Researcher: The target is phosphoribosylglycinamide formyltransferase, with this sequence: MFRIAVLVSGNGSNLQAIIDAKKEGYLNVKIASVIADRDCFALQRAKDNGISTYLLSKKDPNFQNYLYNILTKNADLVVCAGFLSIIEKKIIDRFRNKIINIHPALLPSFGGKGMYGEKVHRKVLEYGVKISGCTVHFIDENVDCGPIIFQYALPVLDDDDVNSLSQRILVFEHQLIVEAIKLISLNKIKVEGRKVTILS

The starting design is an 88-residue minibinder: SKEEKEKRLENLQEAAYKLVRLKRAFEGKSPNFEKILKEAIEAAKKAGVKELLKLLEKILKNIKTVSPEEIQRVIDKGKEYLKERKFQ

Computed backbone of the complex, before any changes:
Amino acid sequence: MFRIAVLVSGNGSNLQAIIDAKKEGYLNVKIASVIADRDCFALQRAKDNGISTYLLSKKDPNFQNYLYNILTKNADLVVCAGFLSIIEKKIIDRFRNKIINIHPALLPSFGGKGMYGEKVHRKVLEYGVKISGCTVHFIDENVDCGPIIFQYALPVLDDDDVNSLSQRILVFEHQLIVEAIKLISLNKIKVEGRKVTILS
Amino acid sequence: SKEEKEKRLENLQEAAYKLVRLKRAFEGKSPNFEKILKEAIEAAKKAGVKELLKLLEKILKNIKTVSPEEIQRVIDKGKEYLKERKFQ
Repeated sequence: MFRIAVLVSGNGSNLQAIIDAKKEGYLNVKIASVIADRDCFALQRAKDNGISTYLLSKKDPNFQNYLYNILTKNADLVVCAGFLSIIEKKIIDRFRNKIINIHPALLPSFGGKGMYGEKVHRKVLEYGVKISGCTVHFIDENVDCGPIIFQYALPVLDDDDVNSLSQRILVFEHQLIVEAIKLISLNKIKVEGRKVTILS
Repeated sequence: SKEEKEKRLENLQEAAYKLVRLKRAFEGKSPNFEKILKEAIEAAKKAGVKELLKLLEKILKNIKTVSPEEIQRVIDKGKEYLKERKFQ
């Protein structure tokens, strides 16, 4: 069975979407582990569903080694779902084109160091763009720069605030991350350089 | 009020998410399909999205003969509400 590891730092709503899709028979995968870099509600979601959890301190000098060992033992695909720590090159190389992330903007816009959570939506609103959305992409050495798998765009409305924009985008984040996992688990993704193609 | 708008948006987001789950349960042949359908109906009531509610209630009434087209219709309507912000 295709195995995924999910990396989390917070509430874990995208993790819950993955769990729900598995329970609904839509995803035929094993959620082998949920790994957090800090205590967070996503760990409780995993425990409530009988999923193995790991809490690793990012301040531990062995953090990256522990992460590497867990991932190489347990995962065919690594899913970053609100994970805020840097993944070192050793892990990226081992899992080249096997680590995905969901970002709440239309990359390459509003990505990069420090751009996570509500801050992304705040910057979107401050800049005044008329179109936002979310992006699922592979992780490489450059933050938010890896090959893009899916994007979903929607208008930014004149009376949006951070909360309303994030809530309107969130349902589509849940859709895209689940779809990406499904296609990858069925070997329906081809990567050539930066070009990602969905196979029939 | 701002609080009322936020509550309506929360209800709309919940309804839209239940629709995504409903489609997945249909395609996955989940034994929980009817339960999720009833949850989607309650979420649509709370969100005040009457056209969506009508479509969902029709599906429940005819649950043994529900078609993929009927499921897709409710999904498309739910996405329309989120993209165009029809939660007011």

How does it sit on the target?

Modeller: All structures and outcomes here are computed, with no experimental measurement behind them. The binder's first helix lies across two target helices. Its Leu9, Gln13, Ala16 and Val20 follow the target's stretch from Ser164 to Gln175, while its Tyr17, Arg21 and Arg24 reach the helix bearing target Asp20 and Glu24. From the binder's fourth helix, Lys79 and Leu82 rest against target Phe172.

Researcher: What does the mutation Y17W, in the first helix, do?

Modeller: Predicted affinity decreases sharply. Binder Tyr17 sits against target Ala17 and His174 and hydrogen-bonds to Asp20, whereas the tryptophan variant cannot be placed reliably. The larger ring or the missing hydroxyl may be responsible.

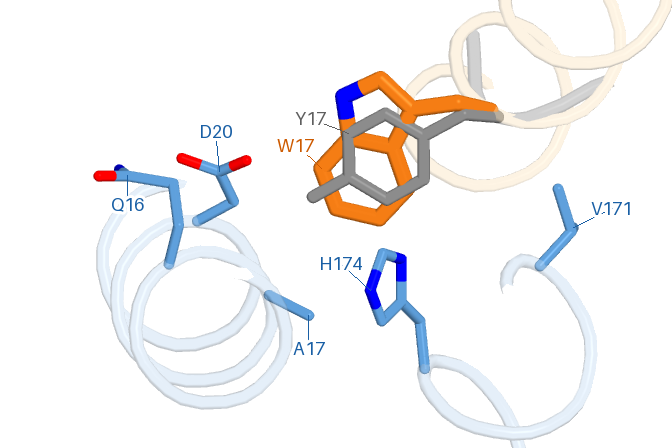
Y17W overlaid on the earlier design's pose, with the old side chain gray, the new one orange, and target residues including Ala17, Asp20 and His174 blue. Only one of the repeated predictions is pictured each time, with dashes for its possible hydrogen bonds; the text counts only contacts that most of the models share.

Researcher: And L9F, earlier in that helix?

Modeller: It brings a large decrease in predicted affinity from the starting design. Binder Leu9 nestles among target Ser164, Gln167 and Arg168. With phenylalanine there is no dependable binding arrangement, perhaps because a rigid ring fits that space poorly.

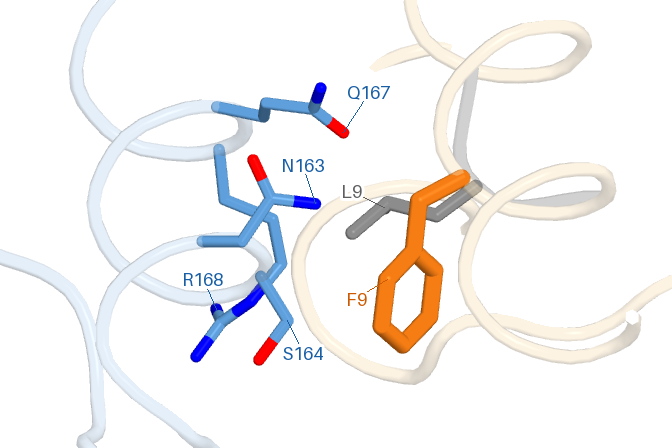
L9F beside target Ser164, Gln167 and Arg168.

Researcher: What about R85L, in the loop after the fourth helix?

Modeller: Predicted affinity decreases steeply. Binder Arg85 leans on target Leu157 and forms a salt bridge with Asp159. Leucine cannot make that charge pair, but the variant's placement is too uncertain to establish this as the cause.

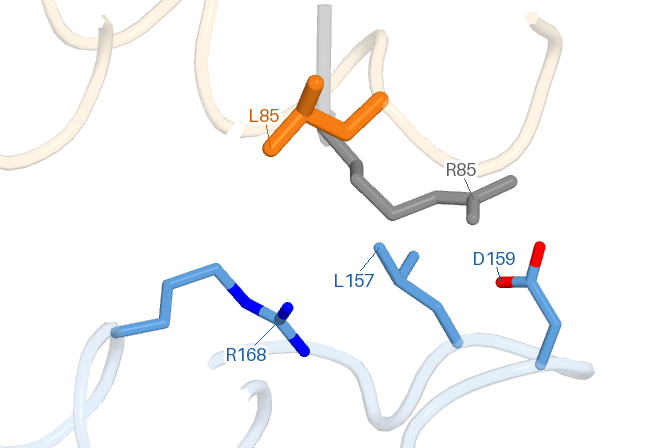
R85L with target Leu157, Asp159 and Arg168.

Researcher: How does L82E, in the fourth helix, fare?

Modeller: Predicted affinity decreases greatly, so the starting design remains the running best. Binder Leu82 covers target Val171 and Phe172, and its backbone hydrogen-bonds to Arg168. The glutamate variant finds no convincing pose, plausibly because burying a charge against those hydrophobic side chains is costly.

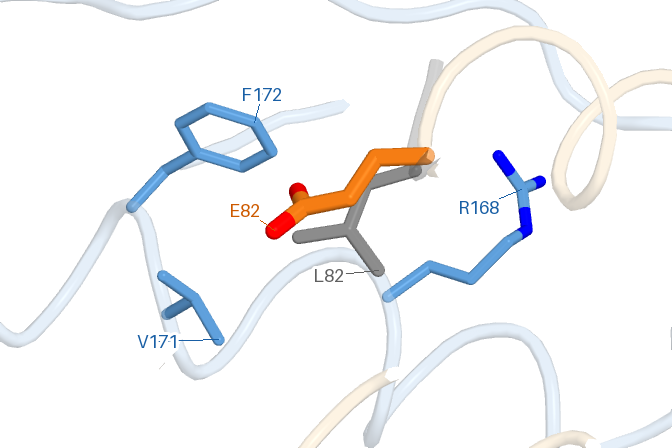
L82E overlaid on the earlier pose, near target Arg168, Val171 and Phe172.

Researcher: What happens with V20L, in the first helix?

Modeller: Predicted affinity increases greatly, and this becomes the running best. Binder Val20 touches target Gln175, while the longer leucine reaches His174 too, which suggests it fills room that valine leaves empty. Elsewhere, binder Lys79 gains a hydrogen bond to target Gln175.

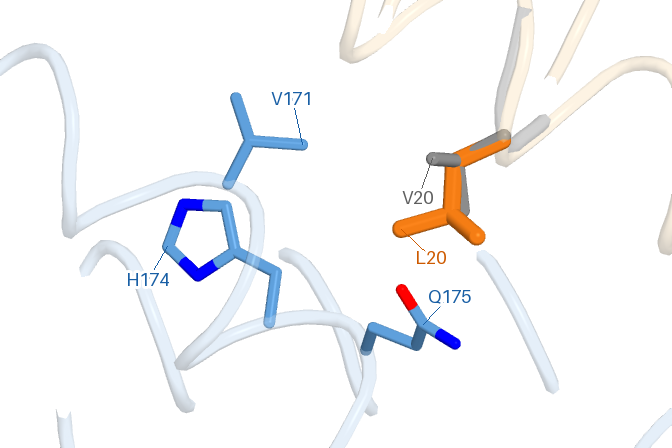
V20L beside target Val171, His174 and Gln175.

Researcher: With Leu20 carried forward, what does Q13V do?

Modeller: It increases predicted affinity and is kept. In the binder's first helix, Gln13 contacts target Val171; valine retains that contact and adds Gln167. A compact nonpolar side chain probably fits this helical surface better than a long polar one.

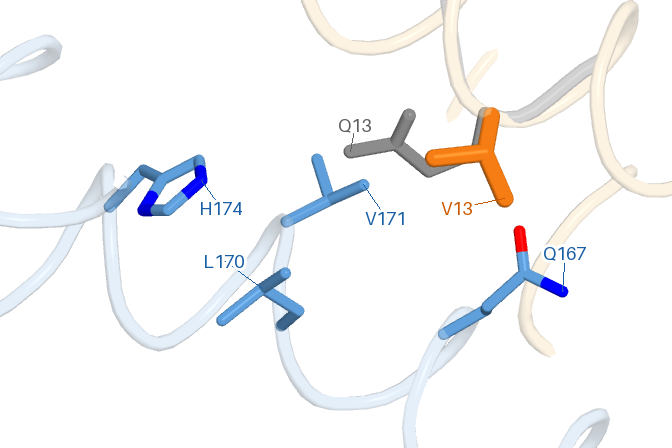
Q13V with target Gln167, Leu170, Val171 and His174.

Researcher: The running best now has V20L and Q13V. How does adding L82A compare?

Modeller: Predicted affinity decreases. Alanine preserves the backbone hydrogen bond to target Arg168 and the contact with Phe172, but no longer reaches Val171. Binder Arg85 also loses the salt bridges it makes in the running best with target Asp159 and Asp160. A methyl group seems too small to cover the hydrophobic patch.

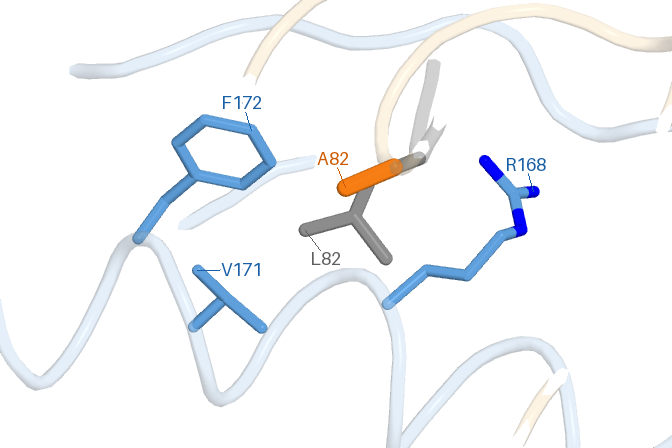
L82A near target Arg168, Val171 and Phe172.

Researcher: And L82Q at the same position?

Modeller: Here the decrease in predicted affinity is large. Glutamine keeps the contact with target Phe172, giving up Val171 and the backbone bond to Arg168. Binder Lys79 also loses target Phe172 and Gln175, and binder Lys83 loses its backbone bond to target Arg168. Together, the variants suggest that position 82 needs both bulk and nonpolar character.

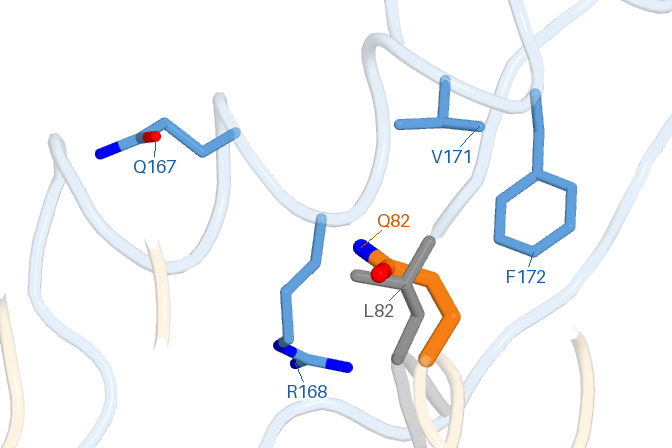
L82Q among target Gln167, Arg168, Val171 and Phe172.

Researcher: What does the trial of R85N show?

Modeller: Predicted affinity is about unchanged, and arginine stays. In the running best, binder Arg85 touches target Leu157, pairs with Asp159 and Asp160 and hydrogen-bonds to Ser164, but lies near the like-charged Arg168. Asparagine simply rests against Leu157 and Arg168. Relief from repulsion may offset the lost attractions.

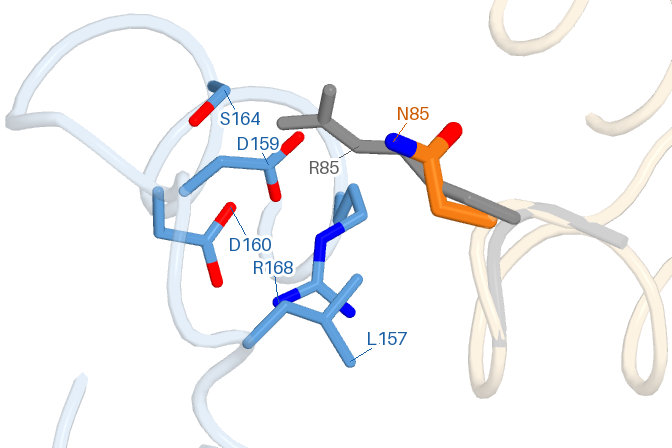
R85N with target Leu157, Asp159, Asp160, Ser164 and Arg168.

Researcher: How about R85W?

Modeller: Predicted affinity again holds roughly level, so the running best stands. Tryptophan gives up arginine's polar contacts and only grazes target Leu157 and Arg168. Meanwhile, binder Lys5 gains a salt bridge to target Asp159, and binder Arg24 meets target Ala21. Arginine at 85 thus looks dispensable here. R85L belongs to the starting background, and the contacts do not explain its different result.

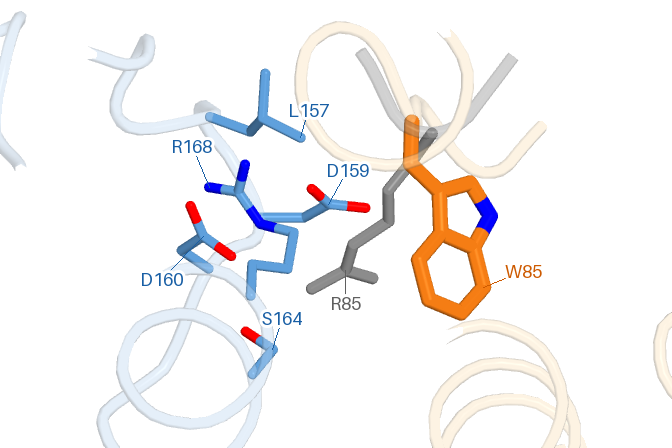
R85W beside target Leu157, Asp159, Asp160 and Arg168.

Researcher: What comes of K79Y, in the fourth helix?

Modeller: There is little change in predicted affinity, and the mutation is not kept. Like binder Lys79, tyrosine contacts target Phe172 and hydrogen-bonds to Gln175, against which it also packs. The two side chains appear to do much the same job.

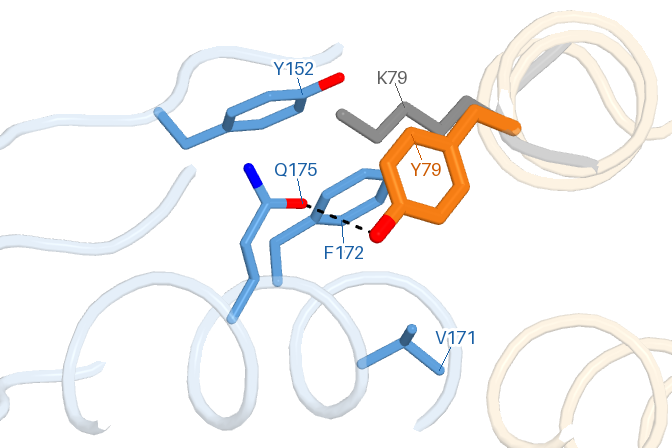
K79Y near target Tyr152, Phe172 and Gln175.

Researcher: And E27W, toward the end of the first helix?

Modeller: Predicted affinity decreases sharply. Binder Glu27 lies against Tyr26 in a target loop, but the tryptophan variant has no trustworthy pose. The bulky ring may be hard to accommodate, though there are no new contacts from which to judge.

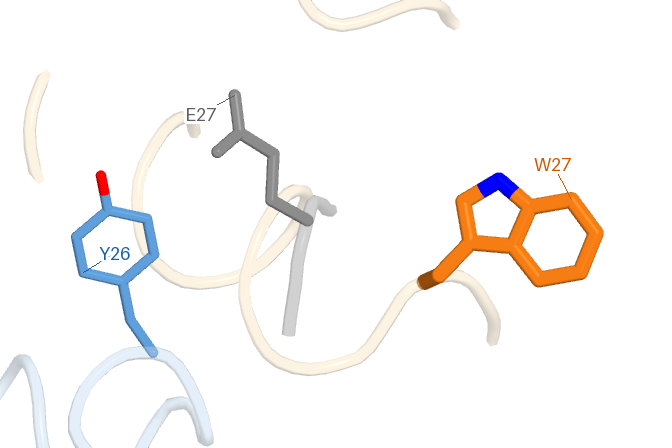
E27W overlaid on the earlier pose, beside target Tyr26.

Researcher: What does V13L do?

Modeller: A large decrease in predicted affinity follows. Binder Val13 touches target Gln167 and Val171, while leucine keeps only Gln167. Along the same helix, binder Leu9, Ala16 and Tyr17 lose target Gln167, Val171 and Ala17, respectively, although binder Arg24 and Lys83 gain contacts. Since both leucine and glutamine rank below valine, a longer side chain here may keep the helix from seating well.

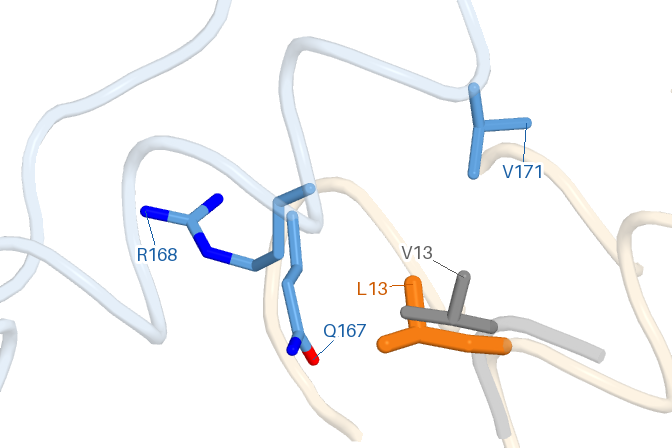
V13L with target Gln167, Arg168 and Val171.

Researcher: How does L9Y fare?

Modeller: Predicted affinity decreases steeply. In the running best, binder Leu9 meets target Ser164 and Gln167. Tyrosine trades Gln167 for Arg168 and hydrogen-bonds to both Arg168 and the Ser164 backbone. Farther along, however, binder Arg24 loses target Val178 and its bond to the His174 backbone. As with phenylalanine, the ring may be too bulky, and new hydrogen bonds apparently do not compensate.

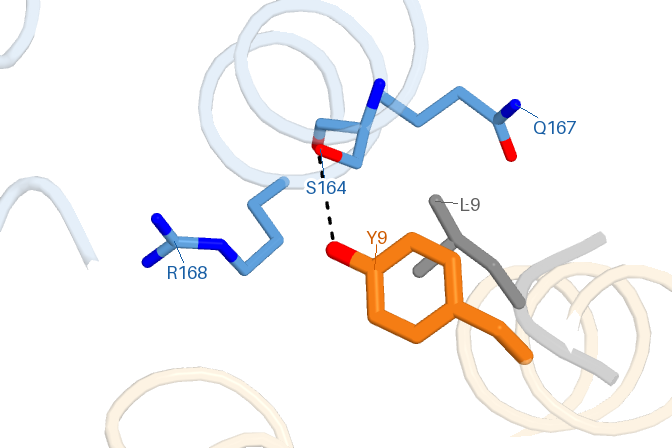
L9Y beside target Ser164, Gln167 and Arg168.

Researcher: What about R24I, in the first helix?

Modeller: This mutation decreases predicted affinity. Binder Arg24 contacts target Glu24, Tyr26 and Val178 and hydrogen-bonds to the His174 backbone. Isoleucine touches target Asp20, Ala21, Glu24 and Tyr26, but loses the links to His174 and Val178. Binder Ser30 and Asn32 gain hydrogen bonds to target Glu24, while binder Tyr17, Arg21 and Ala25 lose some packing. Isoleucine may be too short to span the two target helices.

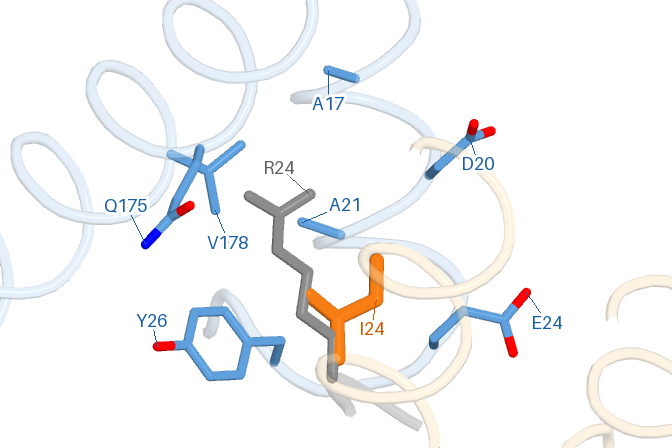
R24I among target Asp20, Ala21, Glu24, Tyr26 and Val178.

Researcher: And R24W?

Modeller: Predicted affinity increases, making this the running best. Tryptophan gives up arginine's contact with target Glu24 and bond to His174, yet keeps Tyr26 and Val178 and adds Ala17, Asp20 and Ala21. Its broad ring plausibly bridges both helices. Binder Ser30 and Asn32 again bond to target Glu24, but they also do so with isoleucine, so those bonds alone cannot explain the gain.

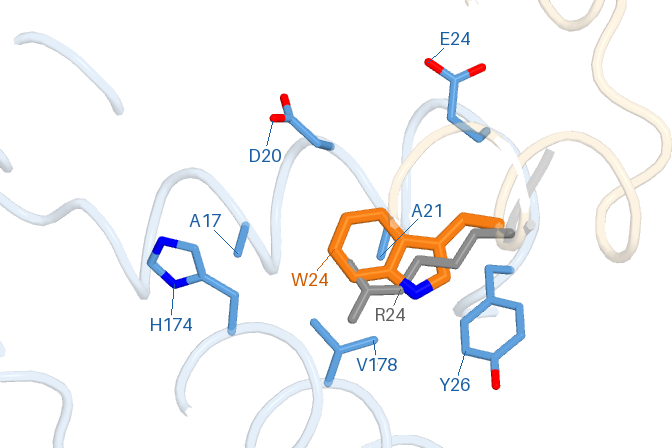
R24W among target Ala17, Asp20, Ala21, Tyr26 and Val178.

Researcher: Which design ranks highest overall?

Modeller: The one combining Q13V, V20L and R24W, which has a confidently modelled interface and far higher predicted affinity than the start: SKEEKEKRLENLVEAAYKLLRLKWAFEGKSPNFEKILKEAIEAAKKAGVKELLKLLEKILKNIKTVSPEEIQRVIDKGKEYLKERKFQ

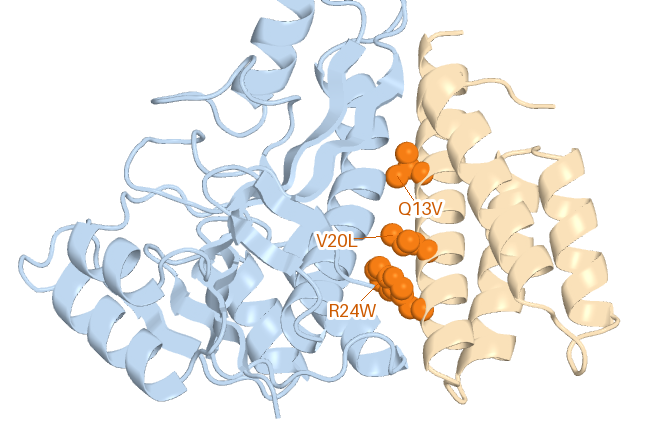
The whole final complex, with the target pale blue, the binder pale orange, and the side chains changed by Q13V, V20L and R24W as orange spheres.

Researcher: What does this target want from a binder?

Modeller: The predictions favor nonpolar side chains sized to each site. On the binder's first helix, that means leucine at 9 near target Ser164, compact valine at 13 against Gln167, leucine at 20 against Val171 and Gln175, and tryptophan at 24 reaching from Ala21 and Tyr26 to Val178. On the fourth helix, they favor Leu82 over target Val171 and Phe172.

Around that core, they favor keeping binder Tyr17, which bonds to target Asp20, and binder Glu27, which touches target Tyr26 and pairs with Lys182 in the final model. Binder position 79 accepts lysine or tyrosine. Position 85 tolerates asparagine or tryptophan once Val13 and Leu20 are present, though leucine there fares badly in the starting design.

The predictions argue against aromatic rings at binder position 9, longer side chains at 13, tryptophan at 17 or 27, isoleucine at 24, and small, polar or acidic replacements at 82.